# Side-chain swaps in a nanobody designed against a bacterial acyl carrier protein

Target, a bacterial acyl carrier protein: MTTPQYDAIFQKVEVLLKEYAPQPVPIQEDTELINDLGFDSLRVMEMLEEVEDAFDITYPLNDLSNLRTVKDFISQIQHIIEKS

Starting nanobody (VHH): DVQLVESGGGLVQPGGSLRLSCAASGRPVSTYDMGWFRQAPGKAREFVVAIFLSGRTQDAVSLEGRFTISRDNAKNTVYLQINSLRPEDTAVYYCASFTIDIDSDGNIIVNFDYWGQGTLVTVSS

The predicted pose of the binder on its target:
Amino acid sequence: MTTPQYDAIFQKVEVLLKEYAPQPVPIQEDTELINDLGFDSLRVMEMLEEVEDAFDITYPLNDLSNLRTVKDFISQIQHIIEKS
Amino acid sequence: DVQLVESGGGLVQPGGSLRLSCAASGRPVSTYDMGWFRQAPGKAREFVVAIFLSGRTQDAVSLEGRFTISRDNAKNTVYLQINSLRPEDTAVYYCASFTIDIDSDGNIIVNFDYWGQGTLVTVSS
Repeated sequence: MTTPQYDAIFQKVEVLLKEYAPQPVPIQEDTELINDLGFDSLRVMEMLEEVEDAFDITYPLNDLSNLRTVKDFISQIQHIIEKS
Repeated sequence: DVQLVESGGGLVQPGGSLRLSCAASGRPVSTYDMGWFRQAPGKAREFVVAIFLSGRTQDAVSLEGRFTISRDNAKNTVYLQINSLRPEDTAVYYCASFTIDIDSDGNIIVNFDYWGQGTLVTVSS
């Protein structure tokens, strides 16, 4: 099951995703940023900048190719925070 | 059609500083993302630093902030400032342009569209 840190990250990210997502669909762990929420690359990068500011992190360029679902996104943010 | 030419490499002593240049032609550097990579002998090419269209930058955490990227739109040139040089910084340094795209399956991908030929930085002991 999820941890309190994961859940806190999820809640913050959900707010940002609802703000930037072109399509107003329910946000669940298996929701896909591109295929479900309708992000294009510009919107993804804009949202990533907001996430970087919100969590005071840097999202590595090399990790963008692993970003598909909301769960992928939250898990990677958690990983970055734990390594800082 | 973009061409990238690195320059400024050379022999430096540990603790020194060096500025590399990446002169671009074909399209303004203000219209695409740019990055610096390096390849040490016998090692895989690794990410050093990037500058995005927004002006935000990102460096590899392992480099401890010693590497700074900047863009000069008037000269159509991107720079890499390397400070506190160490022998492990010895490598061929490449600049590259890239774009963030989406593939047909809905995956985010980074396409490195153009690469320079590289400039050698050697840090002596």

All structures and changes in binding described here are computed predictions, and none is measured. Numbering is sequential along each chain and follows no antibody scheme.

The site combines an acidic helical face with a hydrophobic patch and its bordering loops. In the binder's CDR2, Ser54 and Arg56 address the target's acidic Glu49, Glu52 and Asp53, Phe52 rests on Met45 and Leu61, and Gln58 hydrogen-bonds to loop backbone. CDR3 covers target Ile34, Val44, Met45, Leu61, Leu64 and Leu67, with polar contacts to Asn35, Ser41 and Arg68. Each trial modifies the best design so far, called the parent sequence.

## Trial 1: Ser54Ala/Ile102Leu/Asn107Ser

In the presence of Ser54Ala/Ile102Leu/Asn107Ser, predicted binding is greatly diminished. In the parent sequence, Ser54 hydrogen-bonds to target Glu49, Asn107 to target Arg68, and Ile102 lies against target Ile34, Asp40 and Ser41. Alanine lacks the hydroxyl, leucine branches differently and serine is shorter, but the variant has no reliable pose to show which matters.

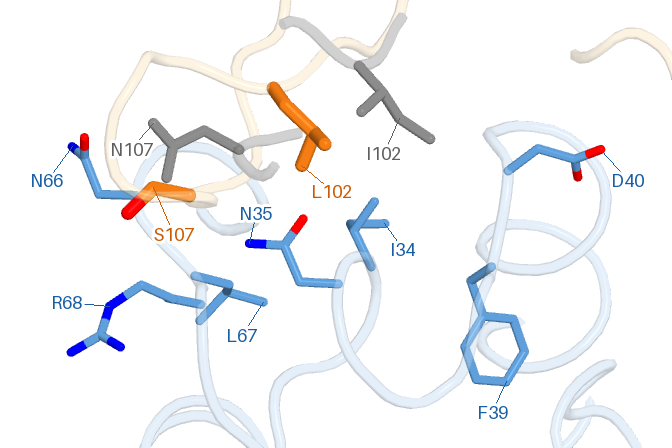
Ile102Leu and Asn107Ser, with old side chains gray and new ones orange, near target Ile34, Asp40 and Arg68 in blue. Only one of the repeated predictions is pictured each time, with dashes for its possible hydrogen bonds; the text follows the consensus of the predictions, so the two can differ.

## Trial 2: Phe52Ile/Asp101Leu/Gly106Trp

Against the parent sequence, computed binding of Phe52Ile/Asp101Leu/Gly106Trp is judged far worse. Binder Asp101 only grazes target Ser41, while Gly106 skims target Ile34, Asn35 and Arg68. No dependable complex emerges. Tryptophan may crowd the glycine's position, and isoleucine may cover target Met45 and Leu61 less well than Phe52.

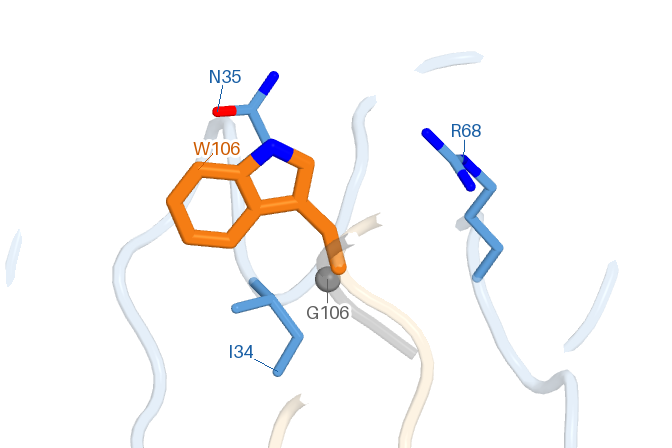
Gly106Trp beside target Ile34, Asn35 and Arg68.

## Trial 3: Phe52Met/Arg56Lys/Asp105Gln

Phe52Met/Arg56Lys/Asp105Gln is predicted to impair binding severely. Binder Arg56 originally forms salt bridges with target Glu52 and Asp53, and Asp105 bonds through its backbone to target Asn35 and Arg68. Lysine keeps the charge but may not span the acids as arginine does. With Phe52 also replaced and the pose uncertain, the cause is unresolved.

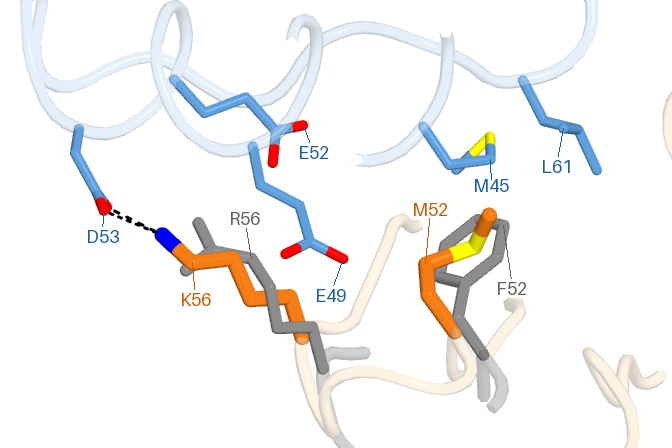
Arg56Lys and Phe52Met with target Met45, Glu52, Asp53 and Leu61.

## Trial 4: Phe52Leu/Val110Ile

With Phe52Leu/Val110Ile, modelled binding drops sharply. Both original residues touch target Leu61, and Phe52 also meets target Met45. The variant cannot be placed with confidence although both swaps are hydrophobic, suggesting that hydrophobicity alone is insufficient here.

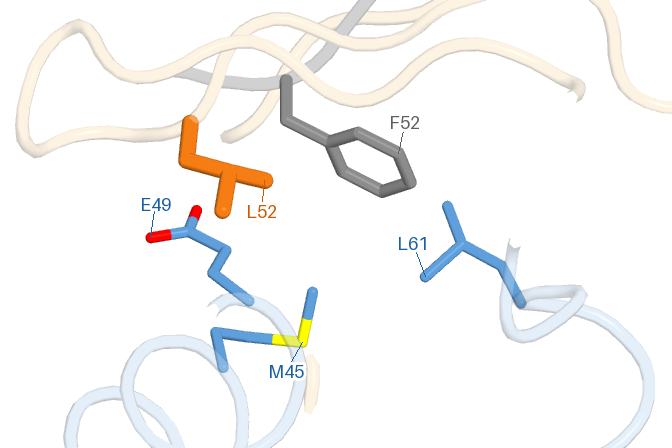
Phe52Leu near target Met45, Glu49 and Leu61.

## Trial 5: Ile100Leu/Asp101Arg/Val110Leu

The Ile100Leu/Asp101Arg/Val110Leu variant is predicted to bind worse than the parent sequence. Leu100 touches target Ser41 and Met45 but lacks Ile100's backbone hydrogen bond to Ser41. Arg101 finds no lasting partner, and Leu110 retains the contact with target Leu61. The missing bond may reflect a small loop adjustment caused by any of these swaps.

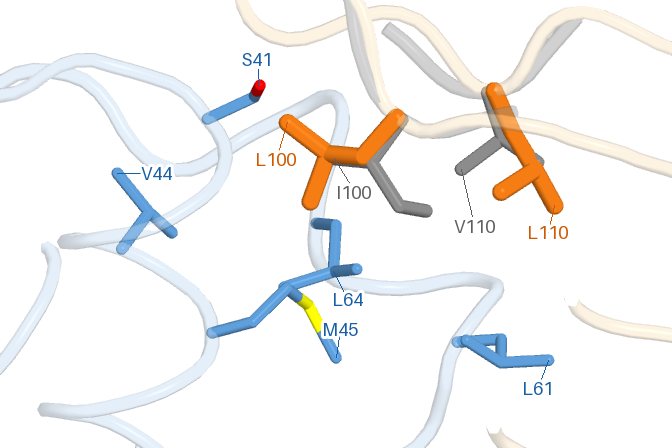
Ile100Leu and Val110Leu with target Ser41, Met45 and Leu61.

## Trial 6: Ser54Gly/Ile100Lys

Ser54Gly/Ile100Lys appears to impair predicted binding greatly. Glycine removes the hydroxyl that bonds to target Glu49, and lysine brings a charge to where Ile100 meets target Met45. Burying that charge could be costly, although no trustworthy pose is available to confirm this.

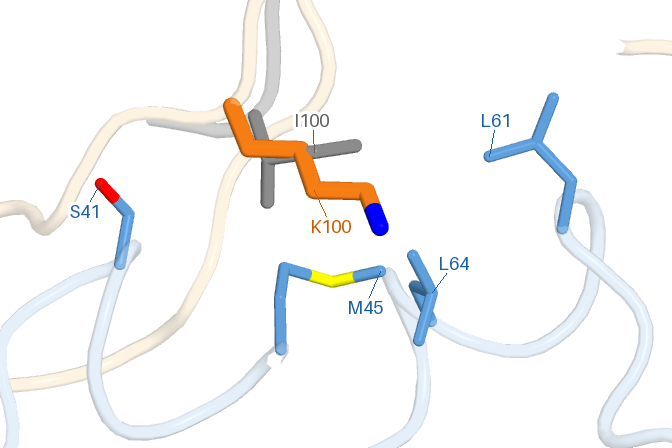
Ile100Lys, overlaid on the parent pose, near target Ser41, Met45, Leu61 and Leu64.

## Trial 7: Ile100Tyr/Gly106Asn/Val110Tyr

In the presence of Ile100Tyr/Gly106Asn/Val110Tyr, computed binding is much weaker. Binder Ile100 and Val110 normally lie against target Met45 and Leu61, respectively. Tyrosines may be too bulky there, and replacing Gly106 may restrict the loop. The variant's placement is uncertain.

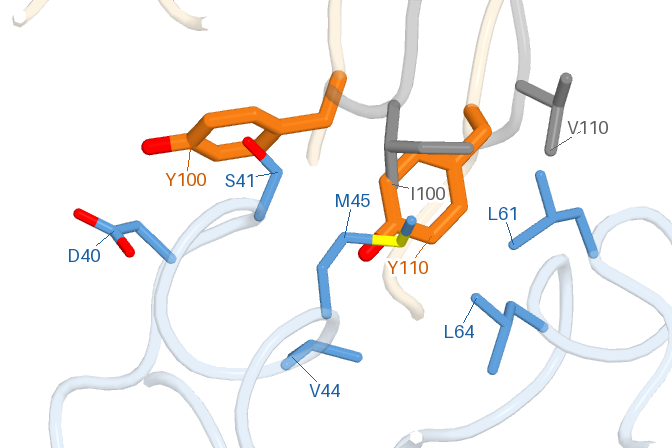
Val110Tyr and Ile100Tyr with target Val44, Met45, Leu61 and Leu64.

## Trial 8: Arg56Tyr/Ile100Asn

Compared with the parent sequence, Arg56Tyr/Ile100Asn is judged far worse in predicted binding. Tyrosine cannot reproduce Arg56's salt bridges to target Glu52 and Asp53, and asparagine offers target Met45 a polar group in place of hydrocarbon. Either could explain the absence of a convincing complex.

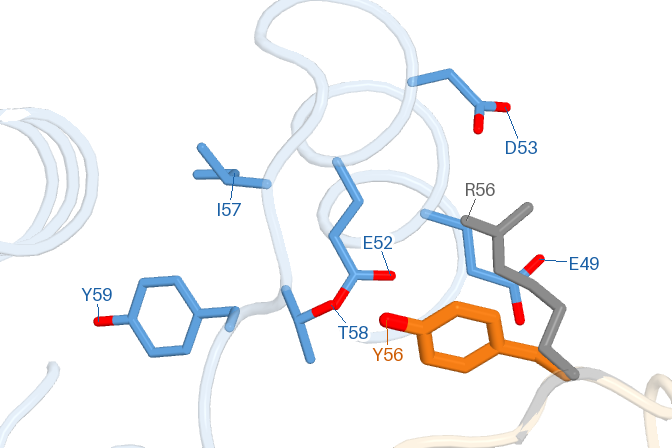
Arg56Tyr, overlaid on the parent pose, near target Glu49, Glu52 and Asp53.

## Trial 9: Phe52Asn/Asn107Arg

Phe52Asn/Asn107Arg is expected to impair binding. The binder sits differently, with Asn52 touching target Leu42 instead of Met45 and Leu61. Arg107 bonds to the backbone of target Asn66 and pairs with Asp72, but also lies against the positive Arg68, Asn107's former hydrogen-bond partner. Repulsion and lost packing may outweigh the new salt bridge.

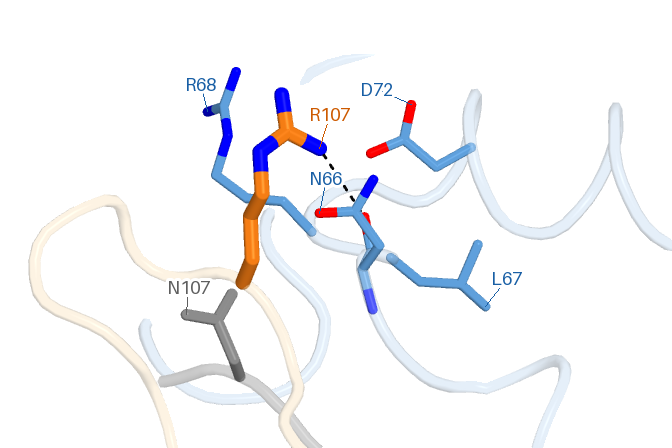
Asn107Arg with target Asn66, Arg68 and Asp72.

## Trial 10: Phe52Tyr/Gln58Arg/Phe98Gln

With Phe52Tyr/Gln58Arg/Phe98Gln, modelled binding is diminished. Arg58 loses Gln58's packing and its bonds to the backbone of target Tyr59 and Leu61. Tyr52 now meets target Thr58, while Gln98 stays on target Leu61. Binder Arg56 also loses its bridge to target Glu52, and Ile100 its bond to target Ser41, suggesting a disturbance beyond the swapped positions.

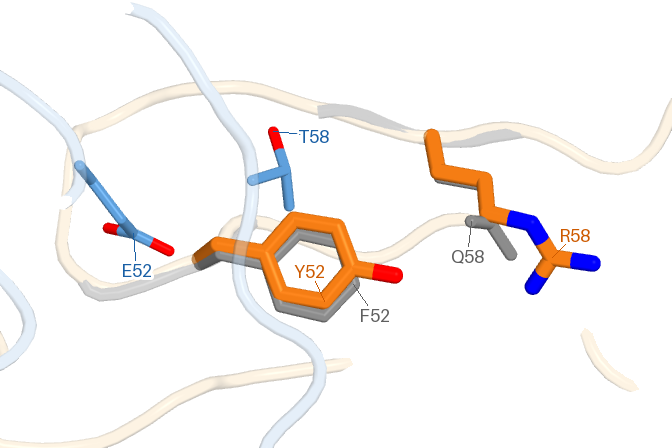
Gln58Arg and Phe52Tyr near target Glu52 and Thr58, with the parent overlaid on the new pose.

## Trial 11: Arg56Tyr/Asp101Met/Ile102Arg

Predicted binding of Arg56Tyr/Asp101Met/Ile102Arg falls far below that of the parent sequence. The charge facing target Glu52 and Asp53 is again removed, and a long, charged side chain replaces Ile102 beside target Ile34. No reliable pose results. This fits a need for Arg56, though its swap is not isolated.

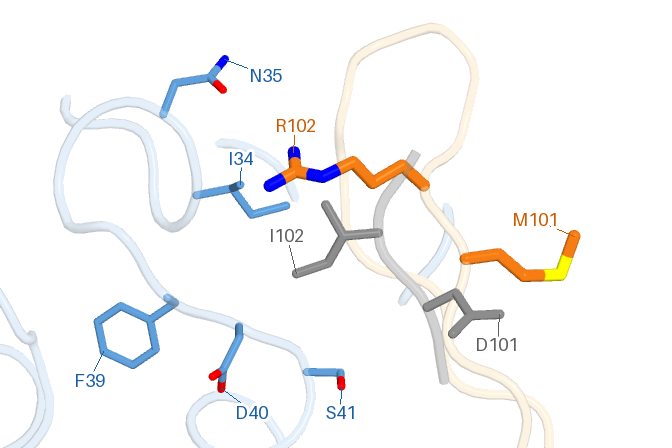
Ile102Arg and Asp101Met near target Ile34, Asp40 and Ser41.

## Trial 12: Asn107Gln/Asp113Pro

Asn107Gln/Asp113Pro is predicted to improve binding. Gln107 keeps the hydrogen bond to target Arg68 and adds one to the backbone of target Ser65, plausibly through its longer reach. Binder position 113 has no persistent target contact before or after, although proline could stiffen CDR3. Both swaps enter the parent sequence.

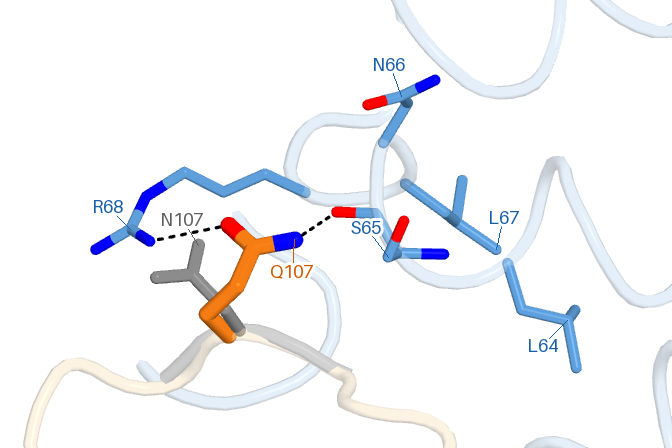
Asn107Gln beside the target loop from Leu64 to Arg68.

## Trial 13: Ser54Lys/Phe98Tyr

In the presence of Ser54Lys/Phe98Tyr, computed binding is greatly diminished. Ser54 bonds to target Glu49 in the parent sequence, and Phe98 rests on target Leu61. Lysine seems suited to the acidic helix, but its length or tyrosine's added hydroxyl may fit poorly. Without a dependable pose, contacts cannot settle this.

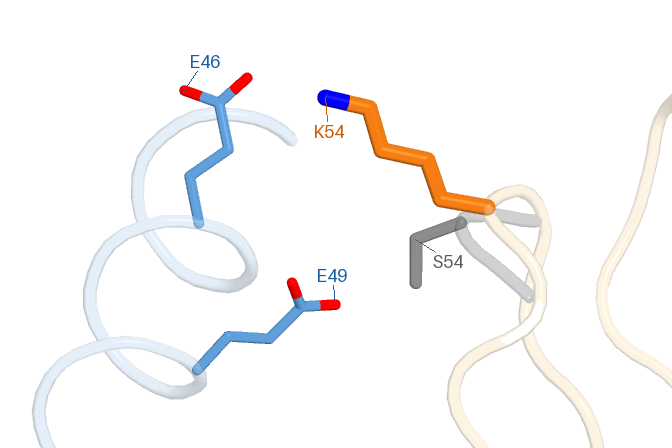
Ser54Lys, overlaid on the parent pose, near target Glu46 and Glu49.

## Trial 14: Phe52Asn/Gln58Val/Ile100Trp

Against the parent sequence, modelled binding of Phe52Asn/Gln58Val/Ile100Trp is judged far worse. Valine cannot make Gln58's side-chain bonds to the target backbone, and asparagine lacks Phe52's packing surface. Tryptophan may overfill Ile100's place beside target Met45 and Leu64, though the bound arrangement is unresolved.

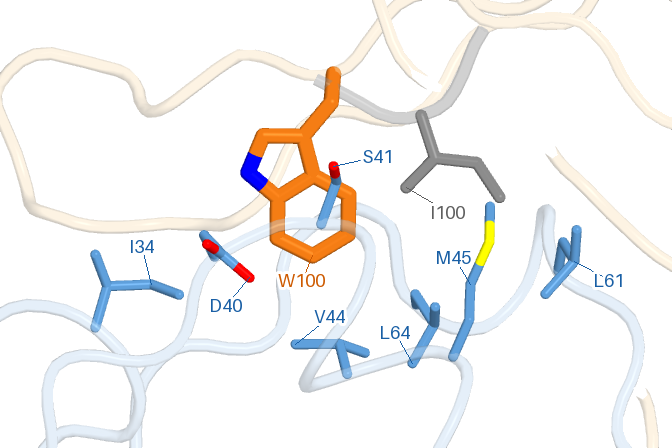
Ile100Trp among target Ser41, Val44, Met45 and Leu64.

## Trial 15: Ile102Lys/Gln107Trp/Val110Gly

Ile102Lys/Gln107Trp/Val110Gly is expected to impair binding severely. Lys102 keeps target Ile34 and bonds to Asn35, while Trp107 trades hydrogen bonds for packing around target Arg68. Gly110 gives up target Leu61 and Leu64 for a backbone bond to Ser65.

The binder shifts, bringing its Asp33, Phe37 and Phe47 onto the target but parting Phe52 from target Leu61 and Ser54 from target Glu49. The new contacts apparently do not repay the losses.

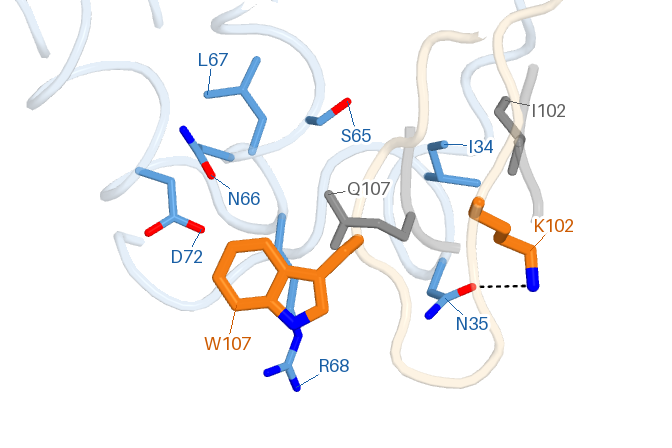
Gln107Trp and Ile102Lys with target Ile34, Asn35, Arg68 and Asp72.

## Trial 16: Phe52Arg/Gln107Asn/Phe112Trp

With Phe52Arg/Gln107Asn/Phe112Trp, predicted binding is enhanced. Arg52 leaves target Leu61 but keeps Met45, adding salt bridges to Glu49 and Glu52 and a bond to the Tyr59 backbone. Its hydrocarbon stem and charged tip plausibly suit this boundary between hydrophobic and acidic surfaces, although the swap is not tested alone.

Asn107 retains target Arg68 but loses Ser65, and Trp112, like Phe112, makes no stable contact. Binder Ile100 loses target Leu64, and Val110 loses target Leu61. All three swaps are carried forward.

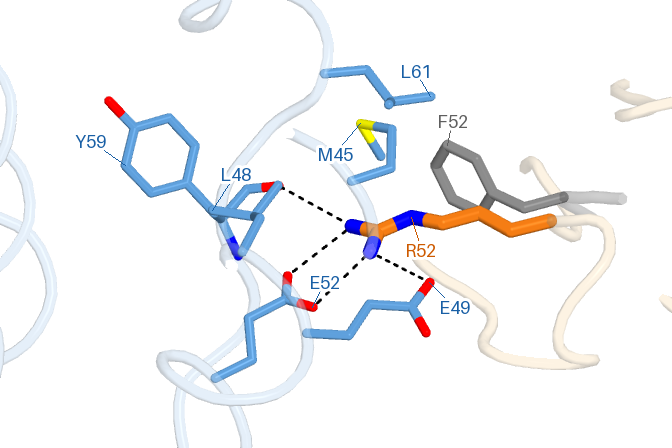
Phe52Arg with target Met45, Glu49, Glu52 and Tyr59.

## Trial 17: Ser54Gln/Ile100Leu/Ile108Thr

Computed binding of Ser54Gln/Ile100Leu/Ile108Thr is judged better than that of the parent sequence. Thr108 gives up Ile108's packing on target Ile34, Val44 and Leu64, but still touches Leu67 and hydrogen-bonds to the backbone of Leu64, Asn66 and Leu67. A small polar side chain may suit this loop.

Gln54 rests against target Glu49 instead of bonding to it. Leu100 keeps target Met45 and, unlike in trial 5, the Ser41 bond, while adding Val44. Elsewhere, binder Arg52 reaches target Leu61, Arg56 bonds to the backbone of target Ile57, and Asn107 loses its bond to target Arg68. The swaps are kept together, their separate contributions unknown.

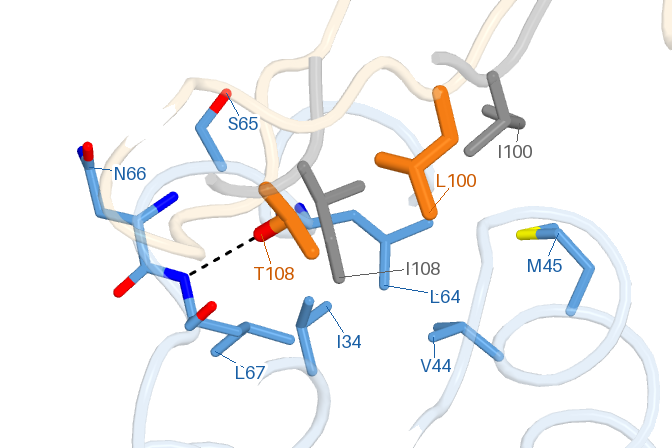
Ile108Thr and Ile100Leu with target Val44, Met45, Leu64, Asn66 and Leu67.

## Final design and target preferences

The best design overall: DVQLVESGGGLVQPGGSLRLSCAASGRPVSTYDMGWFRQAPGKAREFVVAIRLQGRTQDAVSLEGRFTISRDNAKNTVYLQINSLRPEDTAVYYCASFTLDIDSDGNTIVNWPYWGQGTLVTVSS

It carries Phe52Arg/Ser54Gln/Ile100Leu/Ile108Thr/Phe112Trp/Asp113Pro and is predicted to bind far better than the start. In its confidently modelled interface, binder Trp112 also touches target Leu61 and hydrogen-bonds to Asn62.

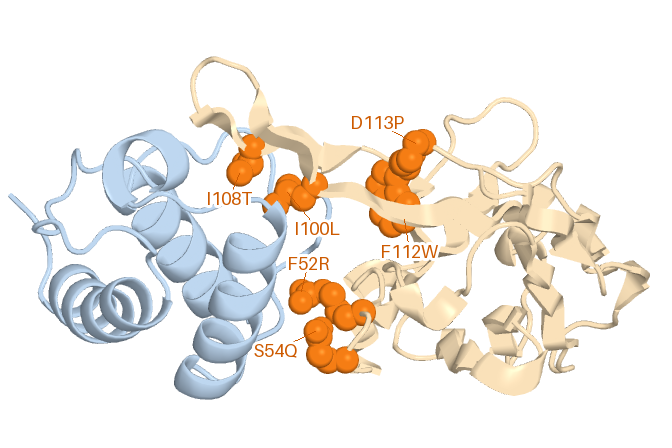
The final complex, with the target pale blue, the binder pale orange and side chains changed from the start as orange spheres.

The predictions favor arginines at binder positions 52 and 56, facing target Glu49, Glu52 and Asp53. They also favor neutral polar residues that bond to target loop backbone, as Gln58 and Thr108 do. The hydrophobic patch appears to suit aromatics at binder positions 98 and 112 against target Leu61, and moderately sized aliphatics at 100, 102 and 110, with position 100 keeping its backbone bond to target Ser41.

Because every trial combines swaps, the cautions are inferences. The predictions disfavor replacing binder Arg56 or Gln58, placing charged, polar or aromatic side chains at 100, introducing positive charge at 102 or beside target Arg68, and gaining new contacts at the expense of those made by CDR2.